Target, a Costars family protein from Oryzinae (the chain shown may be one domain of it): MNVEEEVGKLKEEIQRLGQKQPDGSYKVTFGVIFNDDRCANIFEALVGTLRAAKKRKIVKYDGELLLQGAHDNVEITLLPPPAVAAA
Starting design, a nanobody (VHH) of 121 residues: QVQLVESGGGLVQAGGSLRLSCAASGRIDGIYYMGWFRQAPGKEREFVAVVSWSEDVTDYAHSVKGRFTISRDNAKNTVYLQMNSLKPEDTAVYYCAVVPIEPRRRMRYYWGQGTQVTVSS

This is the structural model for those sequences.
Amino acid sequence: MNVEEEVGKLKEEIQRLGQKQPDGSYKVTFGVIFNDDRCANIFEALVGTLRAAKKRKIVKYDGELLLQGAHDNVEITLLPPPAVAAA
Amino acid sequence: QVQLVESGGGLVQAGGSLRLSCAASGRIDGIYYMGWFRQAPGKEREFVAVVSWSEDVTDYAHSVKGRFTISRDNAKNTVYLQMNSLKPEDTAVYYCAVVPIEPRRRMRYYWGQGTQVTVSS
Repeated sequence: MNVEEEVGKLKEEIQRLGQKQPDGSYKVTFGVIFNDDRCANIFEALVGTLRAAKKRKIVKYDGELLLQGAHDNVEITLLPPPAVAAA
Repeated sequence: QVQLVESGGGLVQAGGSLRLSCAASGRIDGIYYMGWFRQAPGKEREFVAVVSWSEDVTDYAHSVKGRFTISRDNAKNTVYLQMNSLKPEDTAVYYCAVVPIEPRRRMRYYWGQGTQVTVSS
């Protein structure tokens, strides 16, 4: 599975699992994504996909490392598309 | 599989230093970090430091940056935590850990039994 395809699926799953914000972004914790059965079957390398999405400015989260357990409460924000970012 | 044995804990006065060691039995390859976590009484286990095998990536909890240094000796399959300028709030059981760089639900995290560090004021 290529990075572009996995990042696309990540956007869909964050929208499913997360809470929509007034600015059109979605917020969900790393632990919620990791422990979700559907995400476990979709992503071969969830942390790698999240890092790729962060580098592409599709998501944001604090810190460089996402260690399961230690960072379950780290908030992942799916940024809104540029057309809705000013809402 | 992998067994982790910590050593180097003990009682030390504030401002003092300790060096923790963690020897791993079994093979630890480049798909894992090795690191340290700690758990104080009545608190959840918290991240302290990790180091990568192949890229010398290190990371530290904010509360220990500048005071603690993690290192490893891959020939001995051992990771070290040099703890300087110790404070009473560093008092905890320190656990060595082997954690996947890319976690998956079926991959195991490996923990040692822990070594007590007590910092008196």

Residues are numbered sequentially along each chain, so the nanobody numbers here are not those of a standard antibody scheme. The target surface of interest combines helix residues (Phe30, Phe34, Ala40, Asn41, Ile42, Val47, Arg51) with loop residues (Phe43, Glu44, Gly63 to Gln68, Ala70, His71). It is largely nonpolar, with charges at Arg51, Glu44 and Glu64. The starting design has no confidently modelled pose, so its contacts are unknown. Everything said here about structure or binding comes from computer prediction, not from laboratory measurement.

What happens when the starting design takes p.Glu102Ile and p.Tyr109Met, both in CDR3?

Result: The pair is computed to be unfavorable, and the starting design remains the best design so far. Neither version has a reliable pose, so no contact can explain the drop. The mutations remove a negative charge and an aromatic ring, but which one matters cannot be told.

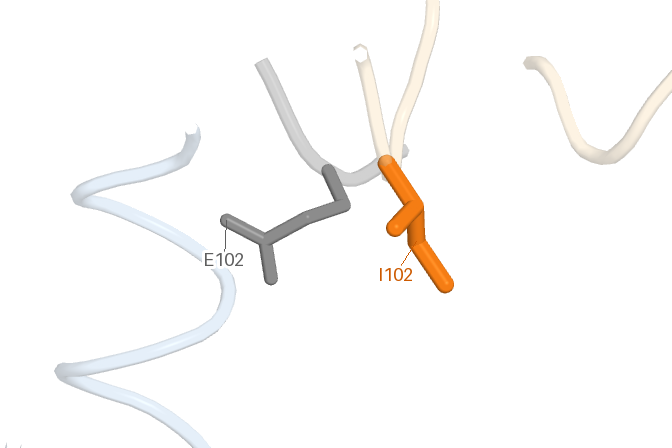
Close-up of p.Glu102Ile, old side chain gray and new one orange, with the old binder laid onto the new pose; target residues are blue in these close-ups, but none is close enough to be drawn here. The close-ups each come from a single predicted structure, whose polar contacts are dashed; the discussion ignores those that don't recur across predictions.

In CDR1, does p.Tyr33His change the prediction?

Result: This design ranks higher and becomes the best design so far, so His33 is carried forward. A confident pose now appears, in which His33 rests against the target's Leu65. Histidine is smaller than tyrosine, which may suit this spot better, though the old pose is too uncertain for a direct comparison.

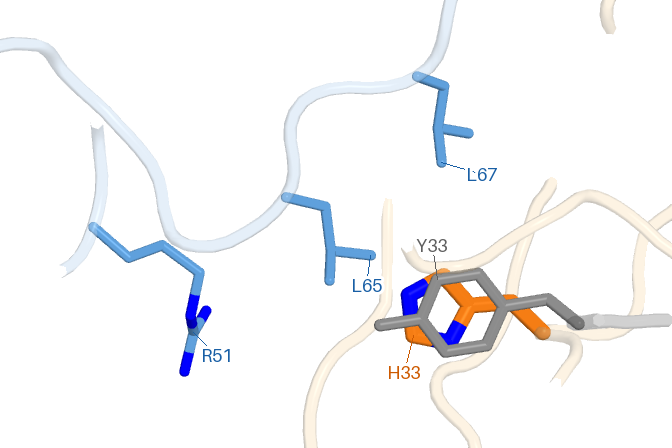
Close-up of p.Tyr33His with the target's Arg51, Leu65 and Leu67.

Can p.Ser52Ala in CDR2 and p.Arg104His in CDR3 be added together?

Result: The design ranks level with the best design so far, which stays as it was. Residue 52 only grazes Leu65, whether serine or alanine. The side chain of Arg104 hydrogen-bonds to the backbone of Glu44, while His104 has just a light contact with Phe34. Losing that bond apparently costs little in this pose, unless the alanine offsets it.

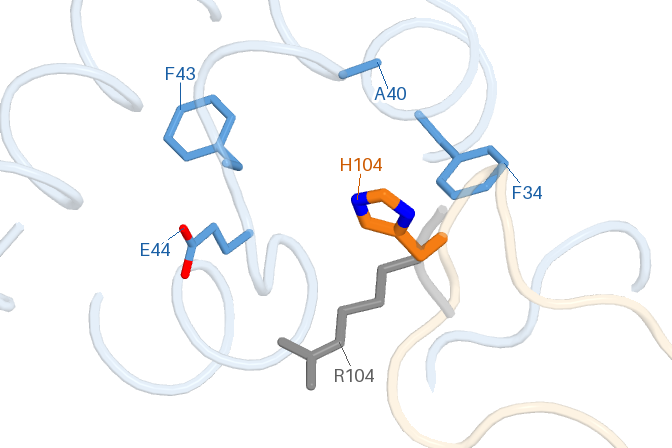
Close-up of p.Arg104His with the target's Phe34, Ala40, Phe43 and Glu44.

What does p.Glu102Arg do on its own?

Result: It ranks far lower, and Glu102 is kept. In the best design so far, this CDR3 side chain lies against Ala45 and Val47 and hydrogen-bonds to the backbone of Leu46, Val47 and Gly48. With arginine, the confident pose is gone. Reversing the charge probably sacrifices that set of bonds.

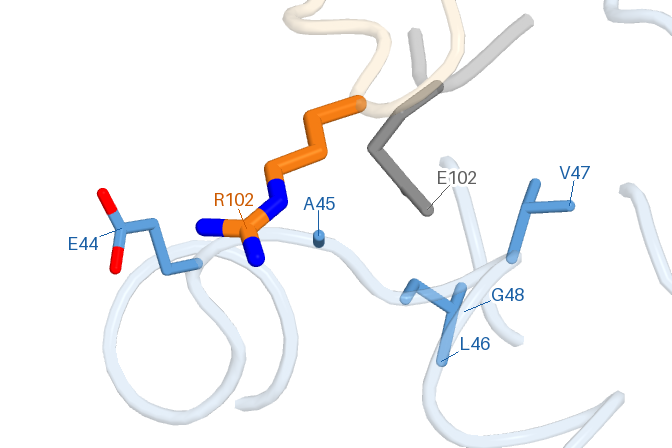
Close-up of p.Glu102Arg with the target's Glu44, Ala45, Leu46, Val47 and Gly48.

And if p.Glu102Ile is combined with p.Arg104His?

Result: The pair is computed to be strongly unfavorable, and the best design so far is unchanged. The Glu102 contacts and the bond from Arg104 to the Glu44 backbone both disappear along with the confident pose. Isoleucine has no polar group in its side chain to replace glutamate's hydrogen bonds. That is the likelier cause, since p.Arg104His was tolerated alongside p.Ser52Ala, but the pair does not prove it.

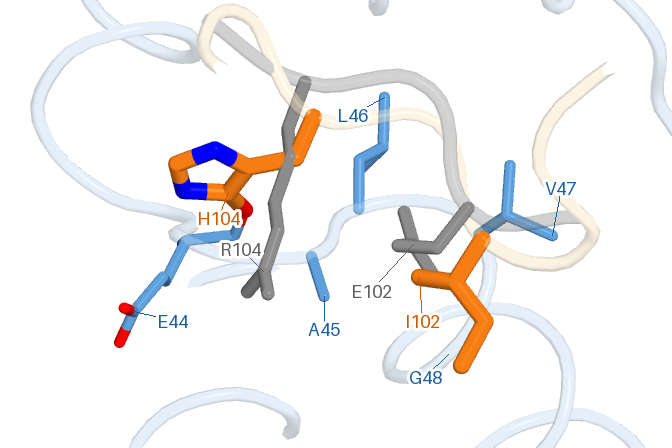
Close-up of p.Glu102Ile and p.Arg104His with the target's Glu44, Ala45, Leu46, Val47 and Gly48.

Do p.Ile101Leu and p.Arg106Pro, again in CDR3, make a difference?

Result: There is no clear change in rank, and neither mutation is carried forward. Ile101 brushes Val47; Leu101 brushes Val47 and Leu66. Residue 106 has no lasting contact in either form. Nearby, the backbone of Arg104 gains a hydrogen bond to Gln68, and Met107 now rests against Gln68. The contacts do not explain why these gains bring no improvement.

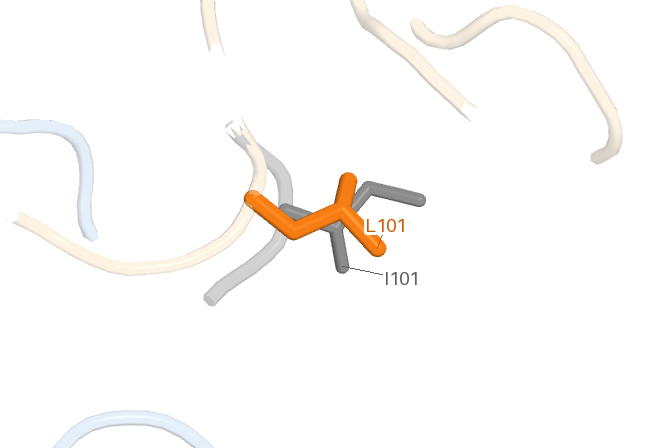
Close-up of p.Ile101Leu, with no target residue close enough to be drawn.

Would glutamine serve at two CDR3 positions, through p.Glu102Gln and p.Arg104Gln?

Result: This design is predicted to bind worse, and the best design so far stands. The confident pose is lost, and with it the contacts of Glu102 and Arg104. Glutamine is polar and close to glutamate in size but carries no charge, so the negative charge at 102 may matter in this pose. The change at 104 could also contribute.

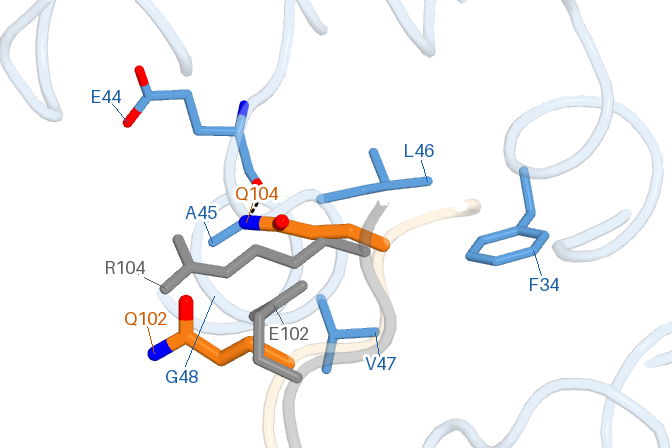
Close-up of p.Glu102Gln and p.Arg104Gln with the target's Phe34, Glu44, Ala45, Leu46, Val47 and Gly48.

How does the binder respond to p.Arg105Ile with p.Tyr109Gln?

Result: It ranks lower, so both original residues stay. Arg105 has no steady contact to lose, whereas the side chain of Tyr109 hydrogen-bonds to the backbone of Gln68. The variant has no dependable pose. Losing the tyrosine's contact is a plausible reason, although the two mutations were not separated.

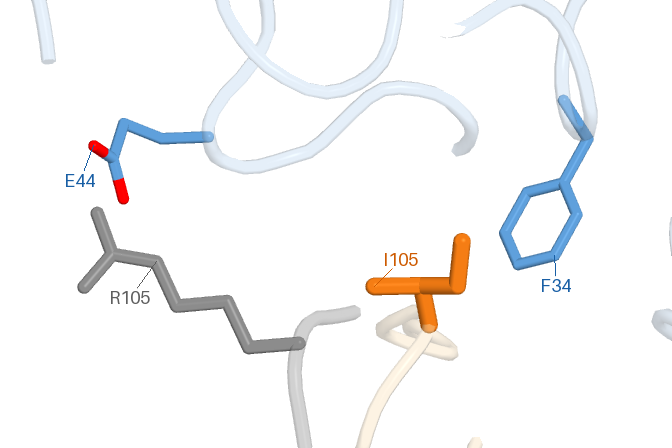
Close-up of p.Arg105Ile, the variant laid onto the earlier design's pose, with the target's Phe34 and Glu44.

What if p.Arg104His returns, this time with p.Pro100Leu?

Result: The pair is computed to be favorable, and both mutations enter the best design so far. Leu100, like Pro100, makes no steady contact, and His104 only skims Ala40. The larger change is a shift of the whole pose. Glu102 gives up its contact with Ala45 and its bonds to the backbone of Leu46 and Val47. In CDR2, Val57 now lies against Arg51, and Asp59 settles on Gly63 while its side chain hydrogen-bonds to the backbone of Glu64. The new CDR2 contacts may outweigh the lost ones, but neither mutation can be given the credit alone.

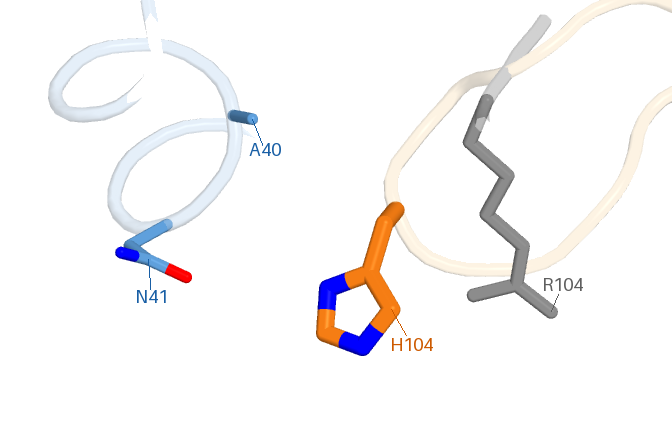
Close-up of p.Arg104His, the old binder laid onto the new pose, with the target's Ala40 and Asn41.

Can the binder accept p.His33Phe together with p.Val50Glu?

Result: This design ranks far lower, and the best design so far is retained. Before the change, His33 sits against Leu65, and Val50 in CDR2 sits against Leu65 and Leu67. Afterwards no confident pose remains. A negative charge facing two leucines is a likely problem, though phenylalanine at 33 may share the blame.

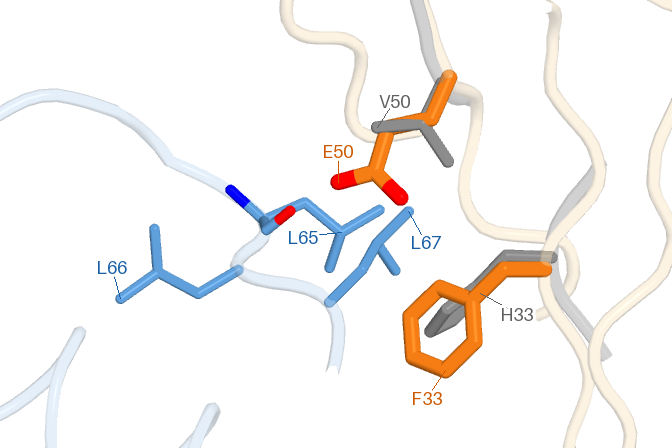
Close-up of p.Val50Glu and p.His33Phe, the variant laid onto the earlier design's pose, with the target's Leu65, Leu66 and Leu67.

Is there anything to gain from p.His33Pro and p.Arg106Tyr?

Result: The pair is predicted to bind worse and is not kept. Pro33 still touches Leu65 as His33 does, and Tyr106 has the same slight contacts with Phe34 and Gln68 as Arg106. The binder's Arg105 even gains a salt bridge with the target's Asp37. These contacts leave the lower rank unexplained.

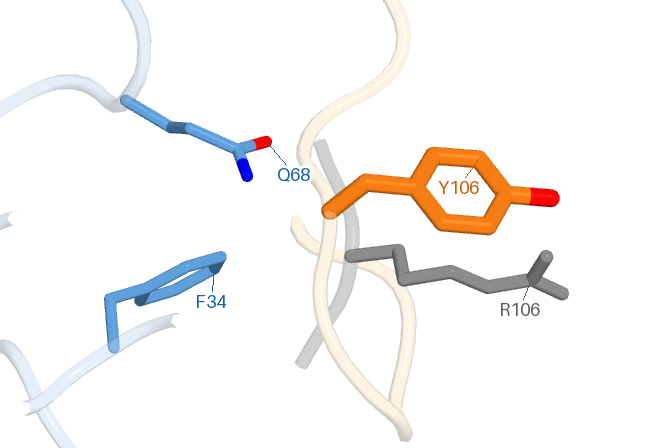
Close-up of p.Arg106Tyr with the target's Phe34 and Gln68.

With the pose now shifted, how do p.Glu102Arg and p.Arg106Pro fare as a pair?

Result: They rank higher, and both join the best design so far. In this pose Glu102 no longer has a steady contact, so arginine has none to break, which may be why it is now tolerated. Pro106 keeps the light touches on Phe34 and Gln68. The one listed gain is a hydrogen bond between the backbones of His104 and Glu44. How much each mutation contributes is unknown.

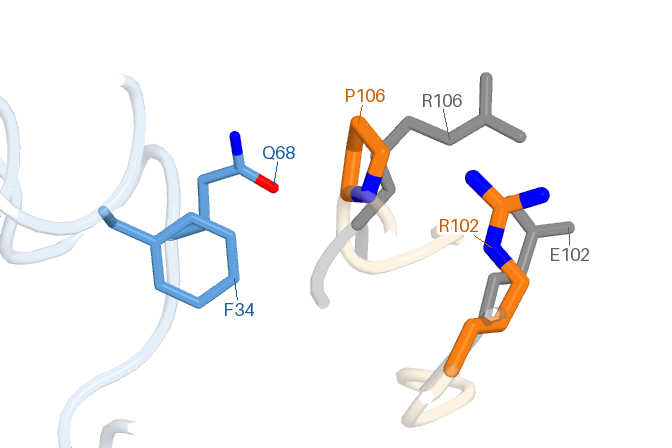
Close-up of p.Arg106Pro and p.Glu102Arg with the target's Phe34 and Gln68.

What follows from p.Asp59Asn in CDR2 and p.Met107Ala in CDR3?

Result: The design is computed to be strongly unfavorable, and the best design so far does not change. Asp59 lies against Gly63 and Glu64, its side chain hydrogen-bonding to the backbone of Glu64 and Leu65. Asn59 keeps the Leu65 bond, rests on that residue and adds a bond to His71, but loses the one to Glu64. Met107 covers Phe34, Leu67 and Gln68; Ala107 retains only its backbone bond to Gln68. Val57 also moves from Leu65 to Glu64. The loss of methionine's nonpolar bulk probably hurts, but the asparagine cannot be cleared.

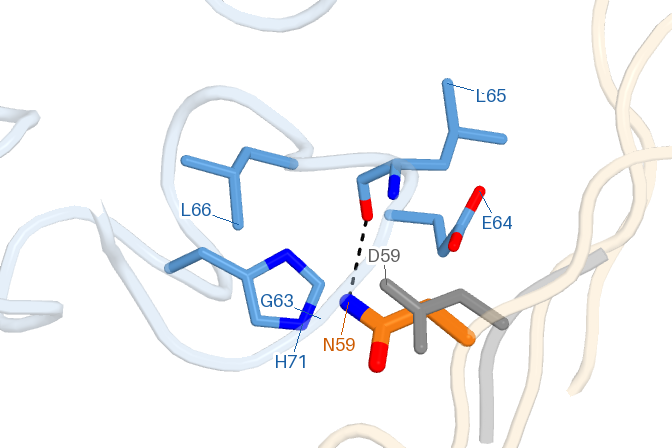
Close-up of p.Asp59Asn with the target's Gly63, Glu64, Leu65, Leu66 and His71.

Does CDR2 benefit from p.Ser52Ala and p.Thr58Ser?

Result: This design is predicted to bind better and becomes the best design so far, with both mutations carried forward. Ala52 now sits firmly against Leu65, where Ser52 made only slight contact. Residue 58 moves its light touch from Glu64 to Leu65. Glu55 forms a salt bridge with Arg51, while Val57 leaves Arg51 for Glu64. Nonpolar alanine plausibly suits leucine better than serine does, but the pair was tested only together.

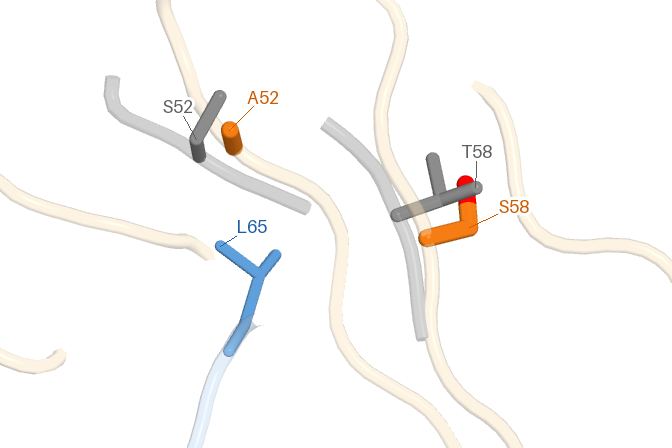
Close-up of p.Ser52Ala and p.Thr58Ser with the target's Leu65.

Do p.Ser58Ala and p.Pro103Lys add anything?

Result: The rank is essentially unchanged, and the best design so far remains in place. Ala58 grazes Leu65 just as Ser58 does. Lys103 turns proline's faint contact with Glu44 into a close one with a salt bridge, as opposite charges allow. Why this brings no predicted gain is not clear from the contacts.

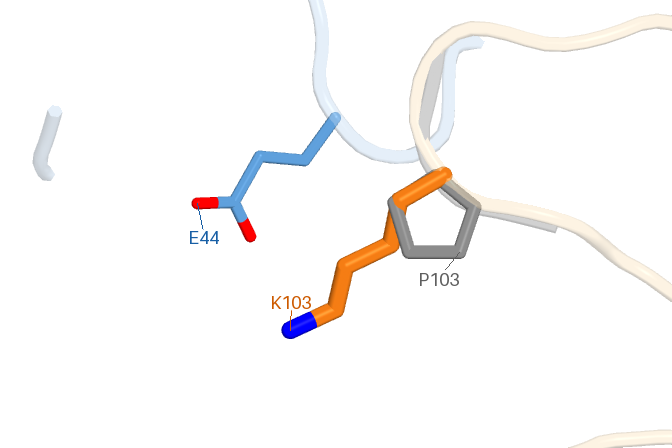
Close-up of p.Pro103Lys with the target's Glu44.

Within CDR3, what do p.Val99Ile and p.His104Arg do?

Result: They rank lower together, and neither is kept. Ile99 rests on Leu67 as Val99 does. The side chain of His104, by now well engaged, hydrogen-bonds to the backbone of Ala40, Asn41 and Phe43 and lies against Phe43 and Glu44; its backbone also bonds to that of Glu44. Arg104 stays against Glu44 and forms a salt bridge there, but the other contacts go. One charge pair probably does not make up for several lost hydrogen bonds.

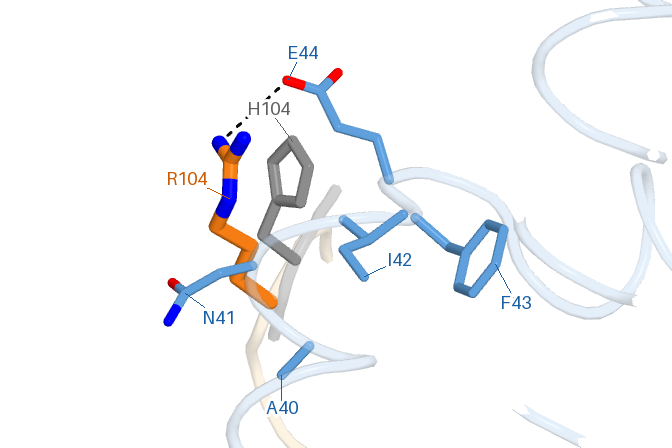
Close-up of p.His104Arg with the target's Ala40, Asn41, Ile42, Phe43 and Glu44.

Could CDR2 carry larger side chains, through p.Val51Met and p.Glu55Trp?

Result: The pair is computed to be unfavorable, and the best design so far is kept. Met51 brushes Leu65 much as Val51 does. Trp55 has no steady contact, and the salt bridge from Glu55 to Arg51 is gone. Ala52 also loses its hold on Leu65, and Val57 its contact with Glu64. Uncharged tryptophan cannot replace glutamate's attraction to Arg51, which likely explains part of the drop.

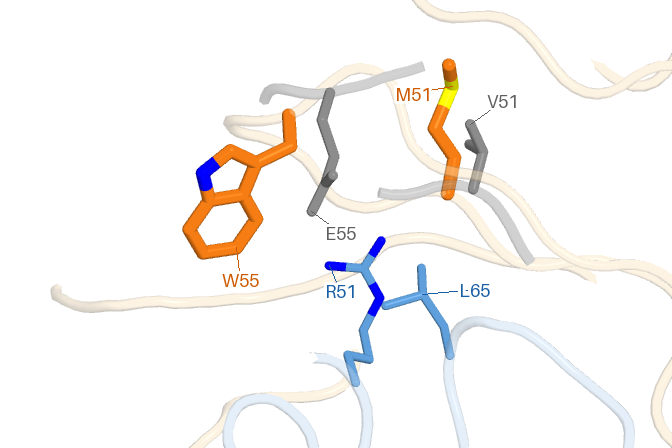
Close-up of p.Glu55Trp and p.Val51Met with the target's Arg51 and Leu65.

The overall best is therefore the design that gained p.Ser52Ala and p.Thr58Ser, on top of p.Tyr33His, p.Pro100Leu, p.Arg104His, p.Glu102Arg and p.Arg106Pro. It ranks far higher than the starting design, and its interface is confidently predicted. Final design: QVQLVESGGGLVQAGGSLRLSCAASGRIDGIYHMGWFRQAPGKEREFVAVVAWSEDVSDYAHSVKGRFTISRDNAKNTVYLQMNSLKPEDTAVYYCAVVLIRPHRPMRYYWGQGTQVTVSS

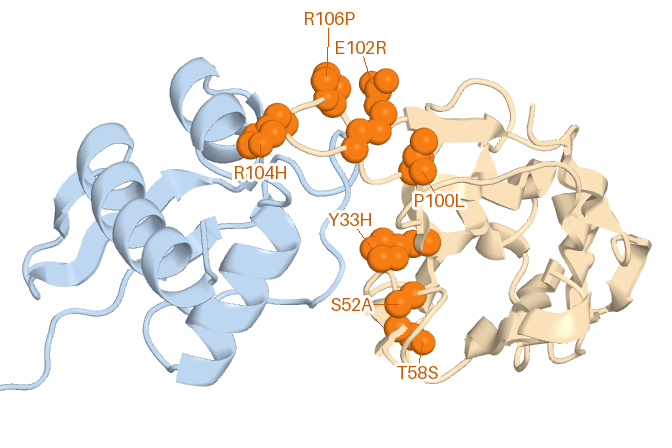
The whole final complex, target pale blue and binder pale orange, with the side chains that differ from the start as orange spheres.

What does this target want from a binder? The predictions favor a compact, mostly nonpolar surface over Leu65 and Leu67. Val50, Ala52 and Val99 supply it from the CDRs, helped by the framework residues Phe37 and Phe47, which also reach Ala70. His33 belongs here too: tyrosine ranks lower in a direct comparison, and phenylalanine and proline do so in pairs. Met107 extends the nonpolar cover to Phe34, and shortening it to alanine is best avoided.

Around that core, polar side chains need specific partners. An acid at 55 can pair with Arg51. Asp59 reaches the backbone of Glu64 and Leu65, and Tyr109 that of Gln68. His104 is favored once it can bond to the backbone of Ala40, Asn41 and Phe43. The evidence for all four comes from paired mutations, so it is suggestive rather than settled.

Two cautions remain. A negative charge at 50, facing the leucines, looks like a poor choice. And a residue's value depends on the pose: Glu102 matters greatly in one and has no steady contact in another, where arginine is accepted. Extra salt bridges, such as those from Lys103 or Arg105, are no guarantee of a better prediction.